# Nanobody swaps against L-malyl-CoA/beta-methylmalyl-CoA lyase

The target is L-malyl-CoA/beta-methylmalyl-CoA lyase from unclassified Alphaproteobacteria.

Target sequence, possibly a single domain: MSFFNVKQTKTRLNRSELAVPGSSPDFFEKAAKSNTDVIFLDLEDSVAPDDKEKARTNIIKALNEINFGNKVISVRINGLDTHYMYRDVVDILEQGGERLDLIMIPKVGTDKDVYAVDMLVTQIEDKIKKKKK

Starting nanobody, numbered sequentially: QVQLQESGGGLVQAGGSLRLSCAASGSTEIPNFMDWDRQAPGKQRELVATINKDGEGIYADSVKGRFTISRDNAKNTVYLQMNSLKPEDTAVYYCNAWIKDSSGRVTDYWGQGTQVTVSS

All structures and effects on binding here are computed rather than measured.

## Methionine in place of Glu56 and Ile58

In the binder's CDR2, Glu56 hydrogen-bonds to target Ser24 and touches Phe27, while Ile58 lies against target Leu18, Pro21 and Phe27. The double swap is expected to hurt. No reliable binding geometry emerges, and neither methionine can be blamed individually.

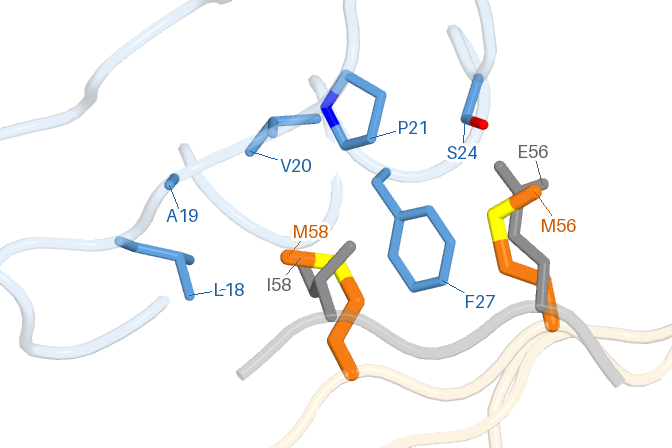
Methionines at 56 and 58 near target Leu18, Pro21, Ser24 and Phe27, with old side chains gray, new ones orange and target residues blue. Here and below, any dashes link polar atoms that lie close in one sampled model; some don't hold up in repeat predictions, and the text doesn't count them.

## Serine in place of Gly57

Gly57, also in CDR2, has no consistent target contact. Predicted binding is essentially unchanged, so glycine stays. The serine grazes target Phe27, while binder Lys100 loses its salt bridge to target Glu29, suggesting that bridge is dispensable.

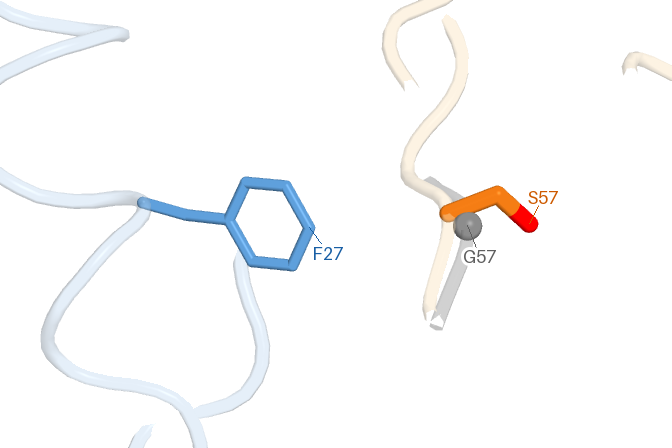
Serine at 57 beside target Phe27.

## Tyrosine in place of Asn52, threonine in place of Trp98

Asn52 in CDR2 hydrogen-bonds to target Asp26 and touches Phe27; Trp98 in CDR3 rests against target Lys30 and Lys33. Predicted binding is sharply reduced. The mutant has no dependable placement, which could reflect added bulk at 52, lost aromatic surface at 98, or both.

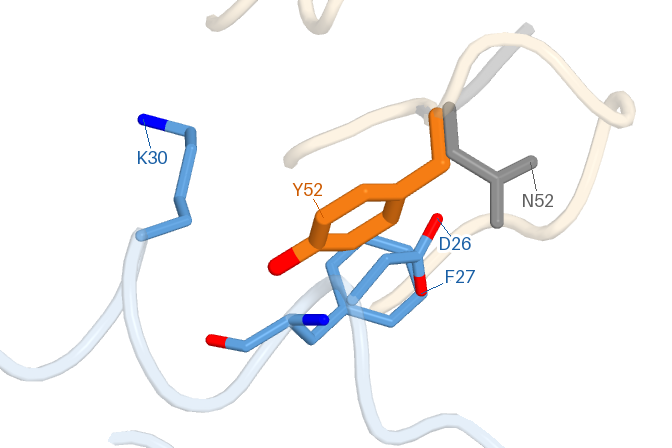
Tyrosine at 52, overlaid on the earlier pose, with target Asp26, Phe27 and Lys30.

## Threonine in place of Asp35

Asp35 in CDR1 forms a salt bridge with target Lys30. This swap is expected to help, and the mutant becomes the best design so far. Threonine nestles against the same lysine. Burying a carboxylate means stripping away its water, which may cost more than the salt bridge repays.

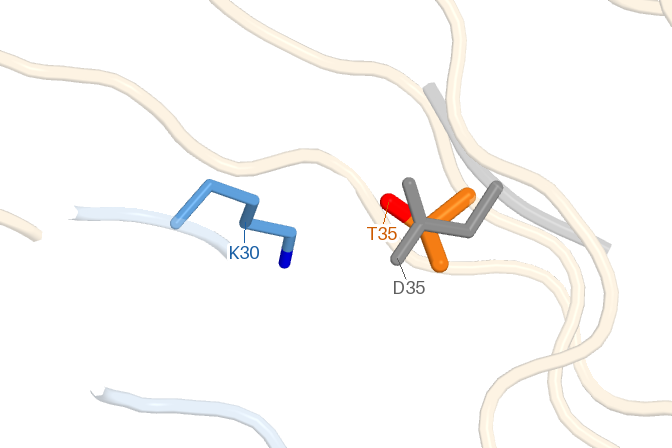
Threonine at 35 beside target Lys30.

## Glycine in place of Asn52

With Thr35 carried forward, this swap removes the binder side chain that meets target Asp26 and Phe27. Predicted binding falls steeply. The complex becomes uncertain, probably because glycine supplies neither the hydrogen bond nor the packing, and may loosen the loop.

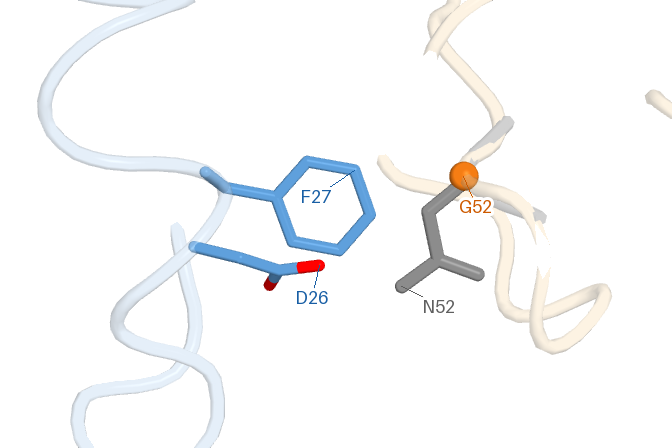
Glycine at 52, overlaid on the earlier pose, with target Asp26 and Phe27.

## Tyrosine in place of Asn52

Here tyrosine alone replaces the binder's partner for target Asp26 and Phe27. It is expected to hurt badly. No convincing arrangement appears even with binder Trp98 intact, so the position seems to need asparagine's compact, polar shape.

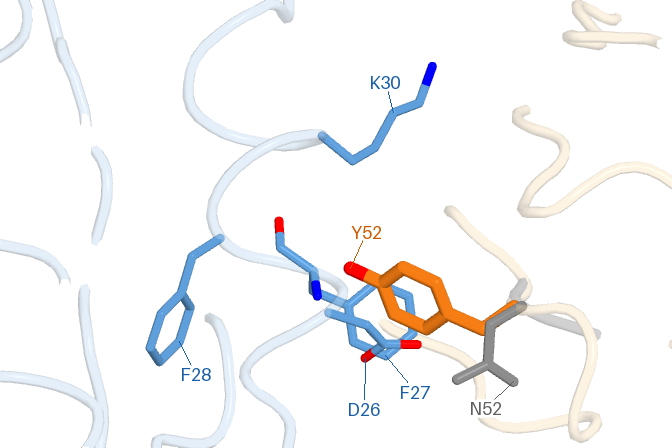
Tyrosine at 52, overlaid on the earlier pose, with target Asp26, Phe27, Phe28 and Lys30.

## Tyrosine in place of Phe33, leucine in place of Tyr59

Phe33 in CDR1 sits against target Asp26, Phe27 and Lys30, whereas binder Tyr59 only brushes target Leu18 and Ala19. Together the swaps greatly reduce predicted binding. The binder's position is unresolved. An extra hydroxyl may fit poorly at 33, but neither swap is tested alone.

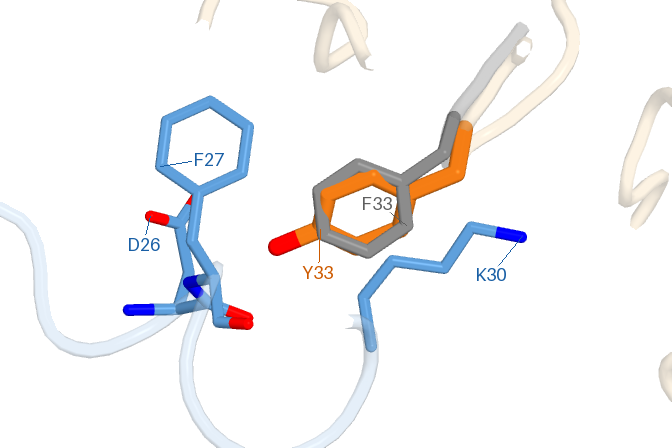
Tyrosine at 33, overlaid on the earlier pose, with target Asp26, Phe27 and Lys30.

## Isoleucine in place of Glu56

Binder Glu56 offers a hydrogen bond to target Ser24 and contact with Phe27. The swap leaves predicted binding about the same and is not kept. Isoleucine retains only the Phe27 contact, so the hydrogen bond looks replaceable.

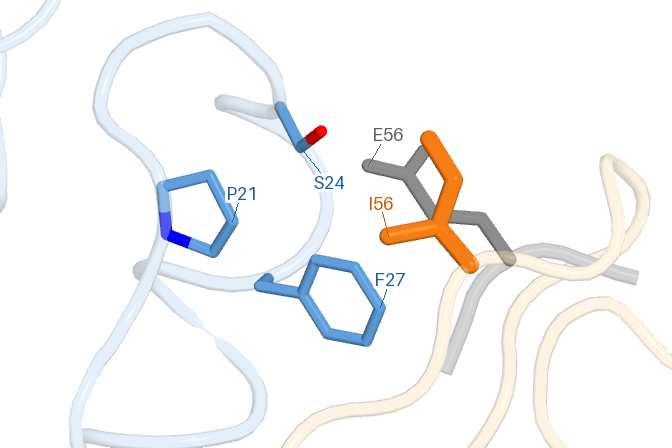
Isoleucine at 56 with target Pro21, Ser24 and Phe27.

## Arginine in place of Phe33

The binder's Phe33 ring covers target Asp26, Phe27 and Lys30. Arginine is expected to hurt severely. There is no trustworthy complex to inspect, but a positive charge between an aromatic ring and a lysine plausibly costs more than pairing with Asp26 could return.

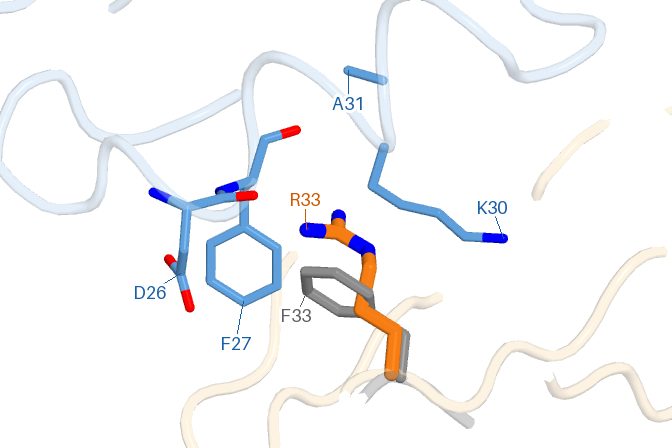
Arginine at 33, overlaid on the earlier pose, with target Asp26, Phe27, Lys30 and Ala31.

## Glutamine in place of Asn96

Asn96 in CDR3 only just reaches target Lys30. Predicted binding is effectively unchanged, and the best design so far stands. The longer glutamine does hydrogen-bond to Lys30, but may merely replace a bond to water.

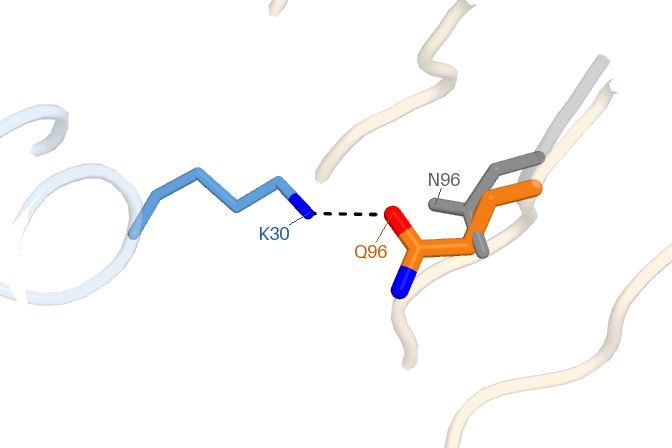
Glutamine at 96 beside target Lys30.

## Glutamate in place of Thr50

Thr50 in CDR2 is tucked against target Phe27 and Lys30. This mutant shows a large drop in predicted binding. It finds no well-defined fit, perhaps because a longer, charged side chain cannot be buried beside Phe27, even with a lysine nearby.

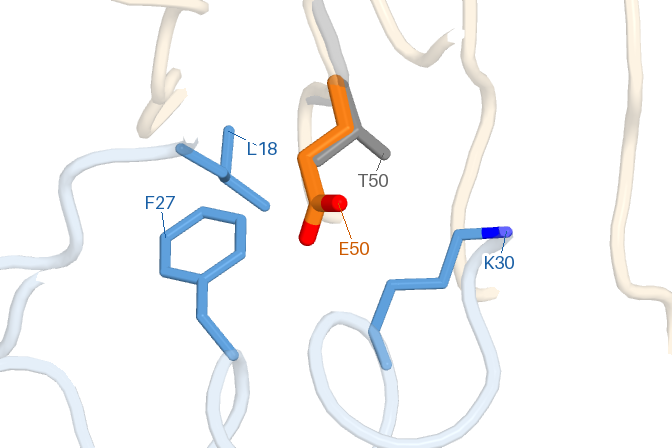
Glutamate at 50, overlaid on the earlier pose, with target Leu18, Phe27 and Lys30.

## Aspartate in place of Asn52 and Glu56

These binder residues hydrogen-bond to target Asp26 and Ser24, respectively, and both touch Phe27. Predicted binding is much reduced. The docking is uncertain, though repulsion between the new Asp52 and target Asp26 is a reasonable suspect. Shortening residue 56 could also contribute.

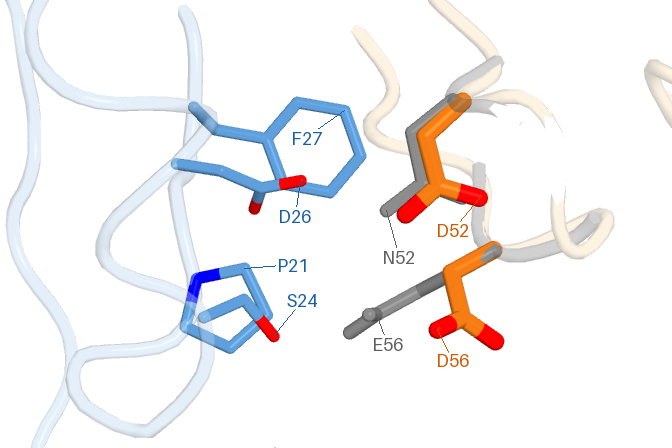
Aspartates at 52 and 56, overlaid on the earlier pose, with target Pro21, Ser24, Asp26 and Phe27.

## Aspartate in place of Asn32, glutamine in place of Asn96

Asn32 in CDR1 makes no lasting target contact, and binder Asn96 skims target Lys30. Predicted binding is improved, so both swaps join Thr35 in the best design so far. Gln96 again hydrogen-bonds to Lys30, while Asp32 finds no regular partner. Since glutamine alone makes little difference, Asp32 apparently matters, by itself or in combination, but the contacts do not explain how.

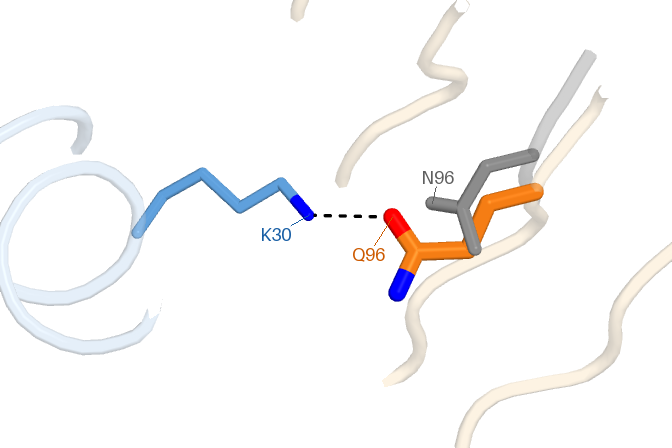
Glutamine at 96 in the double mutant, with target Lys30.

## Leucine in place of Phe33

Binder Phe33 still contacts target Asp26, Phe27 and Lys30. The swap is expected to help and is carried forward. Leucine keeps Phe27 and Lys30 but leaves Asp26. Target Lys30 also gains contact with binder Leu47, while losing contact with Thr50 and a hydrogen bond to Thr35. A smaller, still nonpolar side chain may let the target helix settle more comfortably.

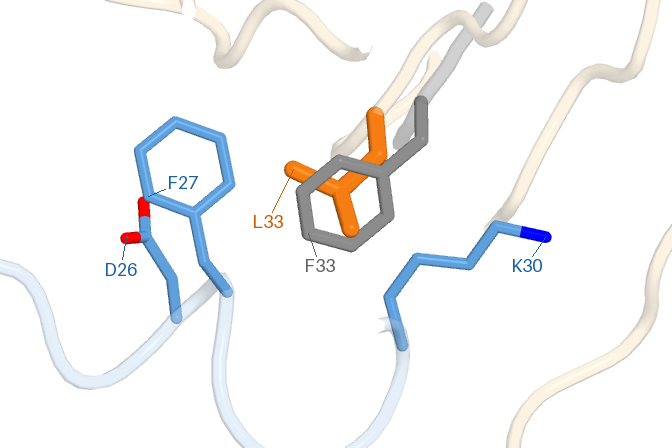
Leucine at 33 with target Asp26, Phe27 and Lys30.

## Lysine in place of Leu33, glutamine in place of Thr35

Both CDR1 residues lean on target Lys30, and Leu33 also meets Phe27. The pair is expected to hurt greatly. The binder shifts to a different orientation, where both new side chains merely graze target Ala19. Positive charge at 33 may be responsible, as suspected for arginine, although glutamine's share is unknown.

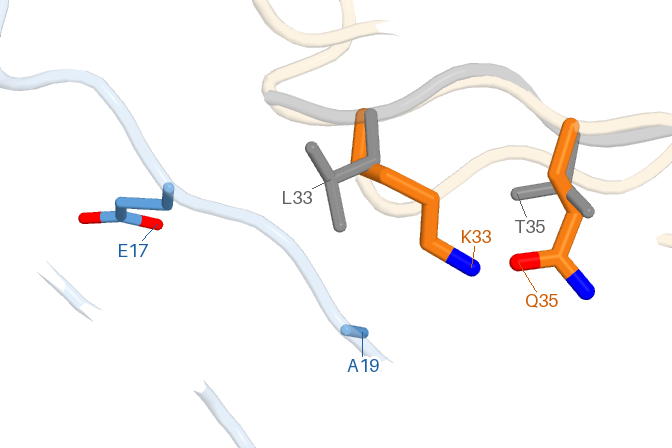
Lysine at 33 and glutamine at 35 near target Glu17 and Ala19, with the old binder overlaid on the new pose.

## Asparagine in place of Ser103

Ser103 in CDR3 has no persistent contact with the target. Predicted binding hardly moves, and serine stays. Asparagine finds no partner either, which likely explains the indifference.

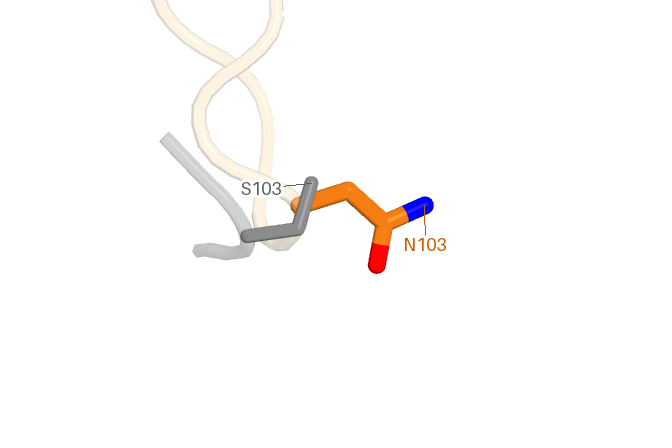
Asparagine at 103, with no target residue close enough to draw.

## The best design overall

The best design has aspartate in place of Asn32, leucine in place of Phe33, threonine in place of Asp35 and glutamine in place of Asn96. Its predicted binding is greatly improved over the start, with moderate confidence in the modelled interface.

Final sequence: QVQLQESGGGLVQAGGSLRLSCAASGSTEIPDLMTWDRQAPGKQRELVATINKDGEGIYADSVKGRFTISRDNAKNTVYLQMNSLKPEDTAVYYCQAWIKDSSGRVTDYWGQGTQVTVSS

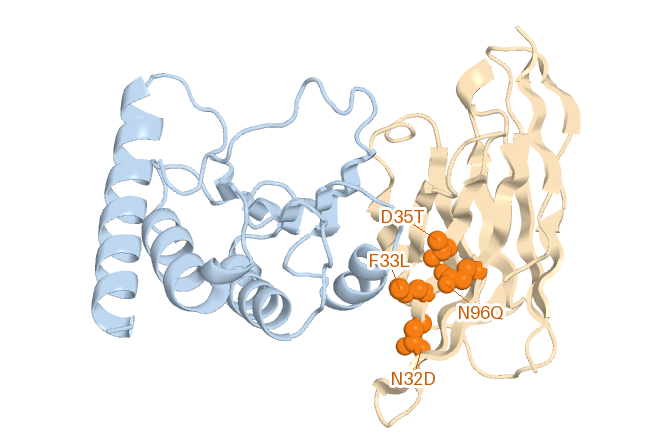
The final complex, with the target pale blue, the binder pale orange and changed side chains as orange spheres.

## What this target wants

The predictions favor compact, uncharged side chains around Phe27 and Lys30 on the target helix. Binder position 33 does best with nonpolar leucine, 35 prefers threonine to aspartate, and 50 prefers threonine to glutamate. At 52, asparagine hydrogen-bonds to target Asp26, and every mutant replacing it fares far worse. Asp32 and Gln96 are favored together.

Binder Leu47 and Ile58 cover target Leu18, and Trp98 lies against target Glu29 and Lys30, though no single swap tests their importance. Positions 56, 57 and 103 tolerate the single swaps tried.

The predictions argue against positive charge at 33, an acid at 35 or 50, and removing or enlarging the side chain at 52. Close around target Lys30, a snug neutral fit appears to count for more than an opposite charge.